Researcher: The target is an HD/PDEase domain-containing protein, with this sequence: MINQAIEFATLSHQNQTRKGTDIPYILHCLEAGIIAANMTNKDGHVDSDVVCAAILHDTIEDANVSYETLKEVFNENIANLVKRQSEDKSKEWIDRKKETISFLKSNQSKDVEIATLADKLSNIRSIFRDYEVESEQLWNKFNAGKESQHWYYQSIAESFSQVKDTNEYREYRDLIRRVFEGKETNSDSENK

The starting minibinder is: MSRENRRRFLELIEKLPEEDREELREMLDEGRIEEFAAKMLFKLVKYRPEYVESFFATLVDVRR

A model of the two together, with the target as the first chain:
């Protein structure tokens, strides 16, 4: 199943790159899958459906893939997880993000939280890498500015209820602070 | 990365067409892991999709 998800996502995103770069978009999808694999691993056995959903998470939103195609090619659980993470891009940025936050706050599925955190952790890792190179100029490529992005990432962090005791959640919170607040994570000084 | 994970990547490179192998080895040897992963994935999907899950498993072990 995971092999099929990677192949499907690779073909679906094959001409897409990460915003403002030449980096293939599939690497984000693969990283989300790796995060989900690590979060669901029990004695070397991962949750195949959650890992697949993390890999496929943008296929409906960004690659013209239908819910029915995912259901037919994979299964209904994977298709549901992907659909629940997909935004309606015909709506304004703020409305889409408010709907996502509202959904997460009312959500009872740990699998939804894992798939969402996998995606957002991969996104904030990428932003942090860009921040180290471009500093504040990184925000020029986003339709919504730095303050809106900070609000969104923090609101997502506050909306989780079932993954807060994970290393992945701790990294996510740490990267938000480093990117948006400029805070040092530990005792090291950078003034020298 | 571990010697075992490097060996697993090298074995996967050997599954690809000969003309692709040197560049992939060079990326791996130079520590260009993000660029290596992208090119490796596209080549495996195109030529040897049966090895994509093995490649994914090796990436999970490296990221652990």
């Amino acid at each position: 199943m995971i092999n099929q998800a990677i192949e499907f996502a690779t073909l679906s995103h094959q001409n897409q790159t990460r915003k403002g770069t030449d980096i293939p978009y599939i690497l984000h999808c693969l990283e989300a899958g790796i995060i989900a694999a690590n979060m669901t691993n029990k004695d070397g056995h991962v949750d195949s459906d959650v890992v697949c959903a993390a890999i496929l998470h943008d296929t409906i939103e960004d690659a013209n893939v239908s819910y029915e195609t995912l259901k037919e090619v994979f299964n209904e659980n994977i298709a549901n997880l992907v659909k629940r993470q997909s935004e309606d891009k015909s709506k304004e940025w703020i409305d889409r993000k408010k709907e996502t936050i509202s959904f997460l706050k009312s959500n009872q599925s740990k699998d939804v939280e894992i798939a969402t955190l996998a995606d957002k952790l991969s996104n904030i890792r990428s932003i942090f890498r860009d921040y180290e190179v471009e500093s504040e100029q990184l925000w020029n490529k986003f339709n919504a500015g730095k303050e809106s992005q900070h609000w969104y990432y923090q609101s997502i962090a506050e909306s989780f209820s079932q993954v807060k005791d994970t290393n992945e959640y701790r990294e996510y919170r740490d990267l938000i602070r480093r990117v948006f607040e400029g805070k040092e994570t530990n005792s090291d000084s950078e003034n020298k | 990365m571990s010697r075992e994970n490097r060996r697993r990547f090298l074995e996967l490179i050997e599954k690809l067409p000969e003309e692709d192998r040197e560049e992939l080895r060079e990326m791996l040897d130079e520590g260009r892991i993000e660029e290596f992963a992208a090119k490796m994935l596209f080549k495996l999907v195109k030529y040897r999709p049966e090895y994509v899950e093995s490649f994914f498993a090796t990436l999970v072990d490296v990221r652990r």

Modeller: Every structure and binding effect we discuss is a computational prediction, not a measurement.

Researcher: Would the L41F variant hurt the binder's grip on the target?

Modeller: Yes, it is predicted to weaken binding. L41, in the binder's third helix, rests against target I6 and I26. With phenylalanine there, the binder has no reliable placement, perhaps because the rigid ring needs more room than leucine. The starting design remains the parent sequence, the one each step builds on and is compared with.

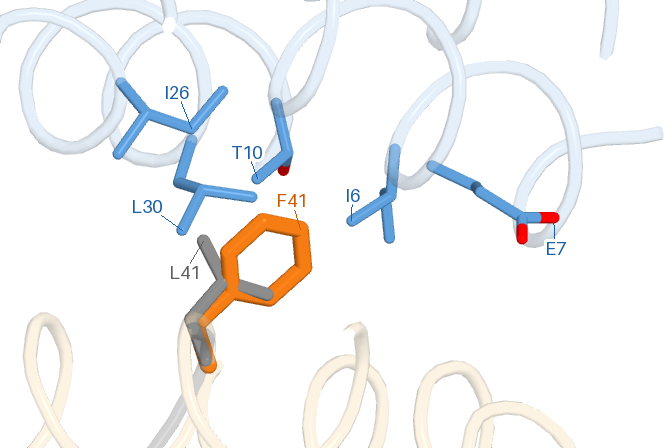
Binder L41F near target I6, T10, I26 and L30, with the old side chain gray, the new one orange and target residues blue. Only one of the repeated predictions is pictured each time, with dashes for its possible hydrogen bonds; a bond that most other predictions lack is treated as absent in the text.

Researcher: Does R64H strengthen how the binder holds onto the target?

Modeller: No, predicted binding stays roughly where it was. The arginine, in the binder's terminal loop, only grazes target N38, whereas histidine makes a hydrogen bond to it. Meanwhile, binder F56 loses contact with target A37, which may offset the gain. The parent sequence keeps R64.

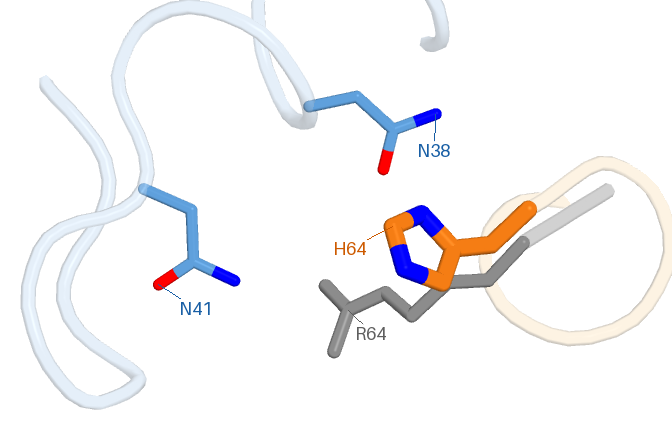
Binder R64H beside target N38 and N41.

Researcher: What's the binding outcome of E34V together with R64S?

Modeller: A predicted reduction. Binder E34, in helix 3, brushes target I23, L27 and R129, and binder R64 is similarly peripheral. The variant's bound arrangement is uncertain, and such light contacts don't explain the loss or show which replacement causes it. Neither is kept.

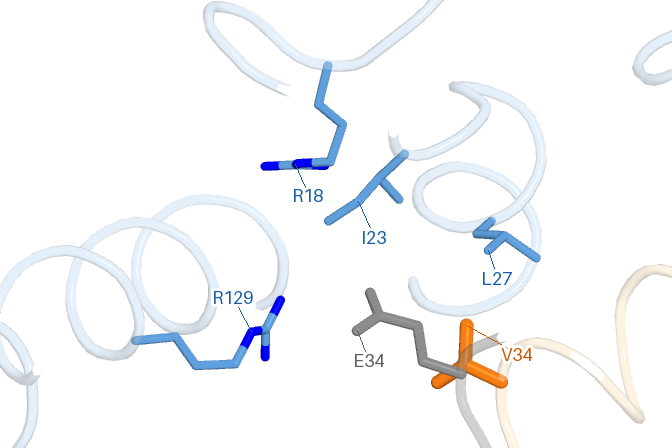
Binder E34V with target R18, I23, L27 and R129.

Researcher: What is the expected affinity change for E50Q with L59I?

Modeller: A decrease is expected. Both sit in binder helix 4, where E50 has no lasting contact with the target and L59 just reaches target L30 and I34. No dependable complex emerges for the pair. Isoleucine branches close to the backbone and may suit the helix less well, but its effect can't be separated from that of E50Q. Both are dropped.

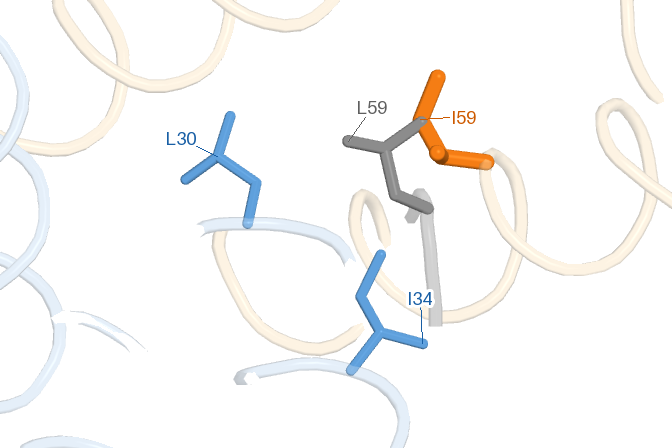
Binder L59I next to target L30 and I34.

Researcher: What's the effect of F56Y on binding?

Modeller: Negative, as modelled. F56, in binder helix 4, fills a hydrophobic pocket lined by target I2, I6, L30, G33, I34, A37, V51 and I55. Tyrosine adds only a hydroxyl, yet the binder can no longer be placed with confidence. That group may be cramped, or buried without a hydrogen-bond partner. F56 stays.

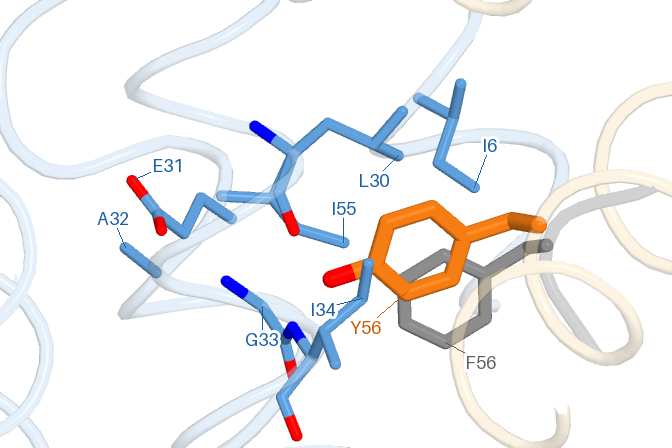
Binder F56Y, overlaid on the parent's pose, among target I6, L30, G33, I34 and I55.

Researcher: Does F42E sacrifice binding strength?

Modeller: Yes, predicted strength drops. The ring of F42, in binder helix 3, lies against target T10, Q14, P24 and I26. Glutamate trades that broad nonpolar face for a charge that is probably costly to remove from water, and its own contacts are unresolved. The parent sequence is unchanged.

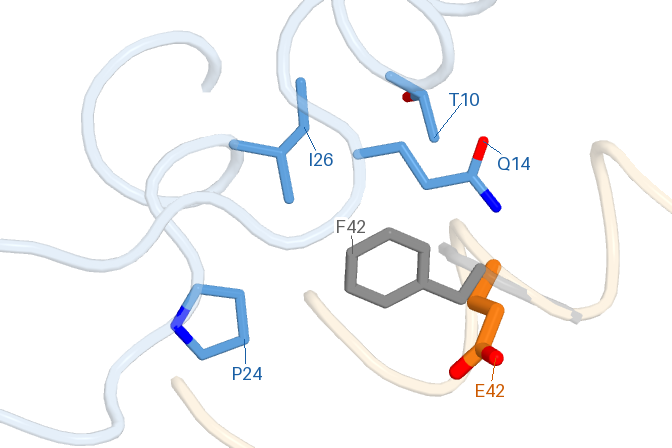
Binder F42E facing target T10, Q14, P24 and I26.

Researcher: Would E50R with R63L hurt the binder's grip?

Modeller: Yes, the pair is predicted to weaken binding. R63, in binder helix 4, forms a salt bridge with target E31 and touches target I34, though it lies near the like charge of target R125. Binder E50 has no steady partner on the target. The variant has no clear bound position; losing the salt bridge may matter, but so may reversing the charge at binder position 50. Neither replacement is kept.

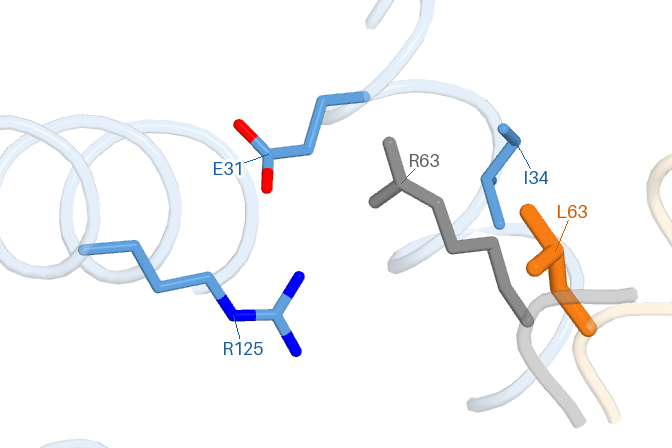
Binder R63L with target E31, I34 and R125.

Researcher: Does F42Q strengthen how the binder holds onto the target?

Modeller: No, predicted binding gets weaker. Glutamine resembles glutamate without the charge, and it too gives no trustworthy fit where phenylalanine covers target T10, Q14, P24 and I26. Charge alone therefore seems insufficient to explain the losses at this position, and the missing ring is the likelier common cause. F42 is retained.

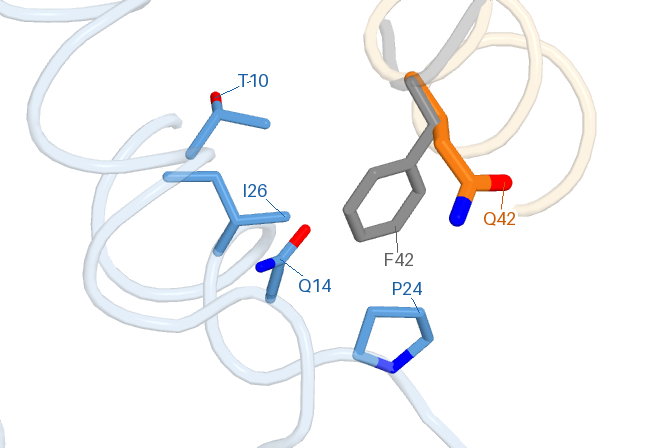
Binder F42Q, overlaid on the parent's pose, with target T10, Q14, P24 and I26.

Researcher: What's the binding outcome of V52L?

Modeller: A large predicted improvement. Valine, in binder helix 4, touches only target I6. Leucine keeps that contact, reaches target E7 and gains a backbone hydrogen bond to target N3. Binder E53 also meets target I2, and binder L59 settles against target I34, suggesting that the longer side chain seats the whole helix better. V52L enters the parent sequence.

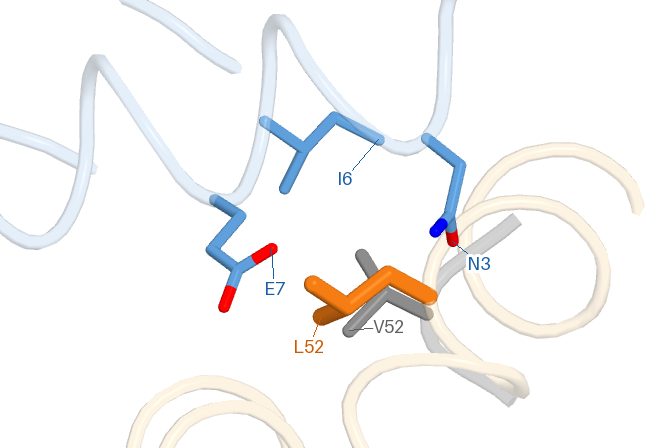
Binder V52L beside target N3, I6 and E7.

Researcher: What is the expected affinity change for V60M?

Modeller: A large computed decrease. In binder helix 4, methionine contacts target I34 and A37 just as valine does. However, target N3 loses its backbone hydrogen bonds with binder P49 and L52, and its packing with binder E53. Extra bulk at one end of the helix may lever the other end away. V60 stays.

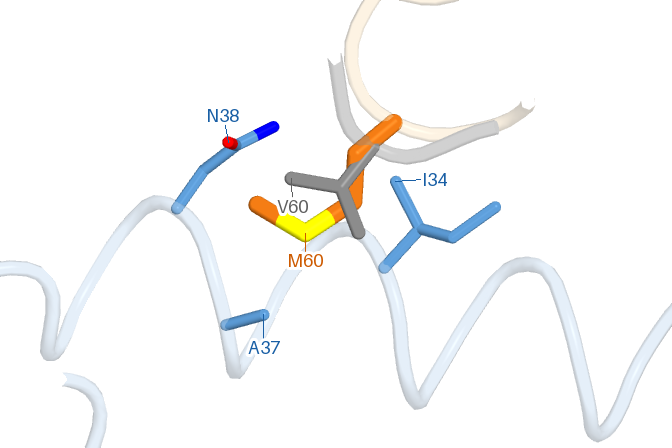
Binder V60M against target I34, A37 and N38.

Researcher: What's the effect of A38V with L52E?

Modeller: Negative, and strongly so in the prediction. A38, in binder helix 3, sits against target L27, while binder L52 engages target N3, I6 and E7. The variant has no convincing placement. Valine may crowd its site, and glutamate may be repelled by target E7, but neither can be blamed alone. Both are discarded.

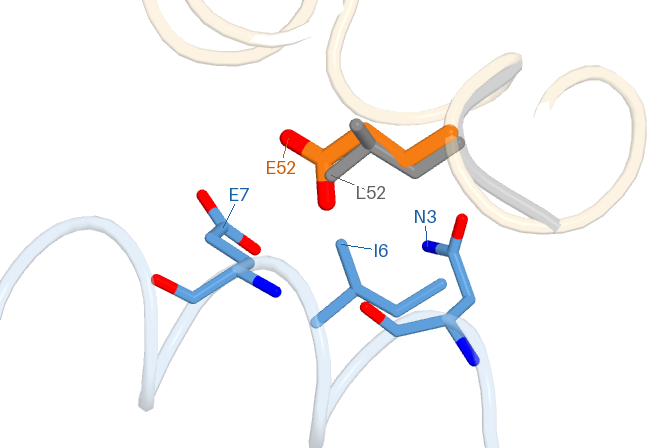
Binder L52E, overlaid on the parent's pose, near target N3, I6 and E7.

Researcher: Does R63N sacrifice binding strength?

Modeller: No, predicted strength improves. In this parent, binder R63 touches target I34 without the earlier salt bridge, and asparagine keeps that contact. Binder F42 loses contact with target I26, so the contacts don't explain the gain. R63N is carried forward.

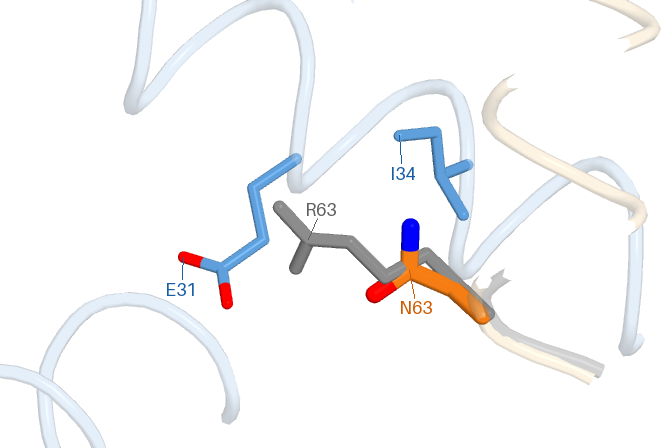
Binder R63N beside target E31 and I34.

Researcher: Would L41T with A57M hurt the binder's grip?

Modeller: No, the pair is predicted to improve it. Binder position 41 shifts from target T10 and I26 to L30, which binder F56 and L59 cease to contact. In binder helix 4, M57 reaches target V46, a loop residue, where alanine has no steady partner. That added hydrophobic contact may help, though neither replacement is assessed alone. Both join the parent sequence.

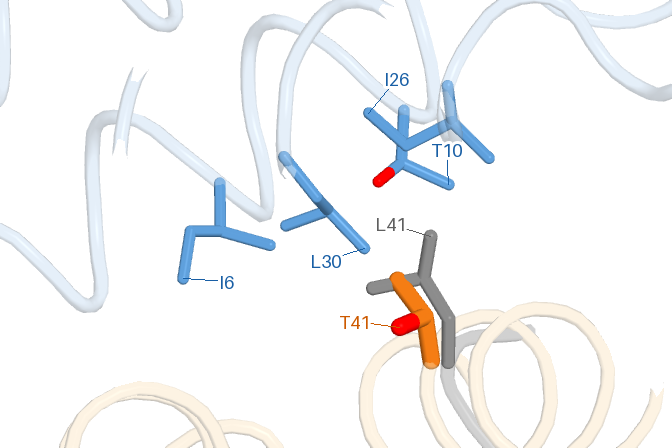
Binder L41T among target I6, T10, I26 and L30.

Researcher: Does E50K strengthen the binder's hold?

Modeller: No, modelled binding stays about level. Binder E50 now has a backbone hydrogen bond to target N3, and lysine preserves it despite the opposite charge, presumably because the side chain takes no part. The replacement is not adopted.

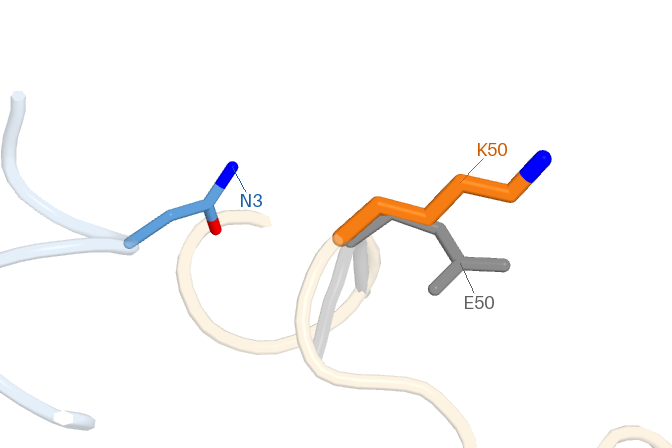
Binder E50K next to target N3.

Researcher: What's the binding outcome of E50D?

Modeller: No meaningful shift is predicted. The shorter aspartate retains the backbone bond to target N3, and binder P49 gains a contact with target E7 without evident benefit. E50 remains.

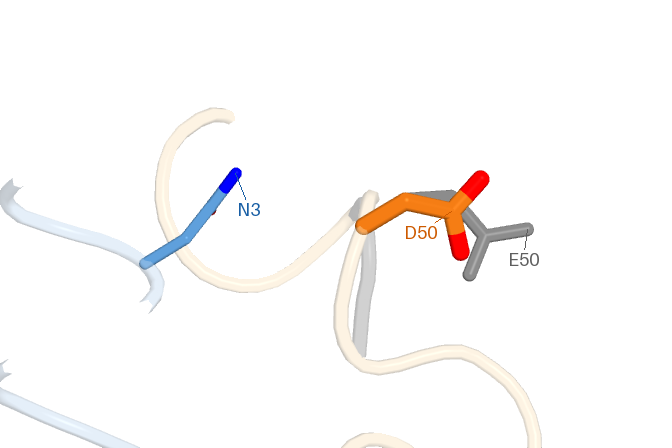
Binder E50D next to target N3.

Researcher: What is the expected affinity change for F56V?

Modeller: A large decrease is expected. In the parent sequence, binder F56 still occupies the pocket formed by target I2, I6, G33, I34, A37, V51 and I55. With valine, no reliable complex emerges; although hydrophobic, it is probably too short to fill the space. F56 is kept.

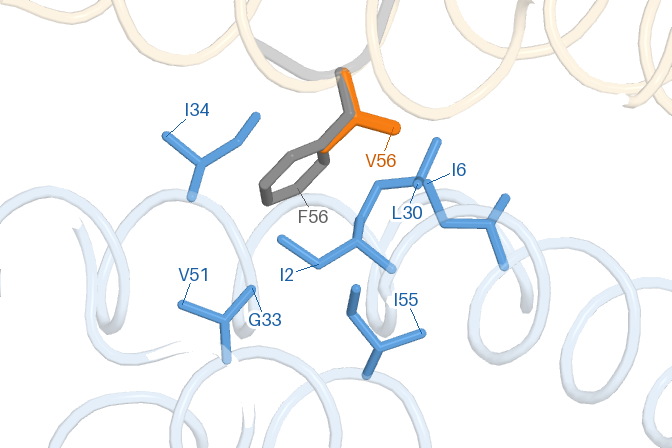
Binder F56V, overlaid on the parent's pose, among target I2, I6, I34, V51 and I55.

Researcher: Which design ranks highest overall?

Modeller: The one carrying L41T, V52L, A57M and R63N, which has a confidently modelled interface and is predicted to bind far better than the start: MSRENRRRFLELIEKLPEEDREELREMLDEGRIEEFAAKMTFKLVKYRPEYLESFFMTLVDVNR

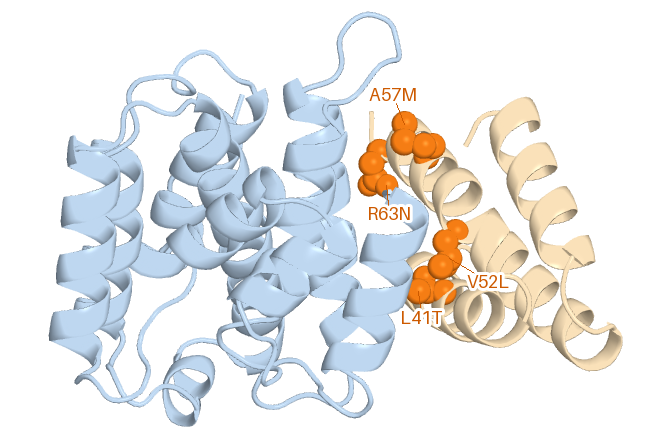
The whole final complex, with the target pale blue, the binder pale orange and side chains that differ from the start as orange spheres.

Researcher: What does this target want from a binder?

Modeller: The predictions favor a mostly hydrophobic face on binder helices 3 and 4, anchored by F56 in the pocket between target I6 and I34, and by F42 over target T10, P24 and I26. They prefer leucine to valine at binder position 52, with backbone hydrogen bonds from binder 50, 52 and 53 to target N3, and a compact valine at binder 60. Binder T41 and M57 are favored as a pair, and asparagine at 63 in its own right, while position 50 tolerates either charge.

They argue against tyrosine or valine at binder 56, glutamate or glutamine at 42, phenylalanine at 41 and methionine at 60. At these positions, fit appears to matter as much as hydrophobicity.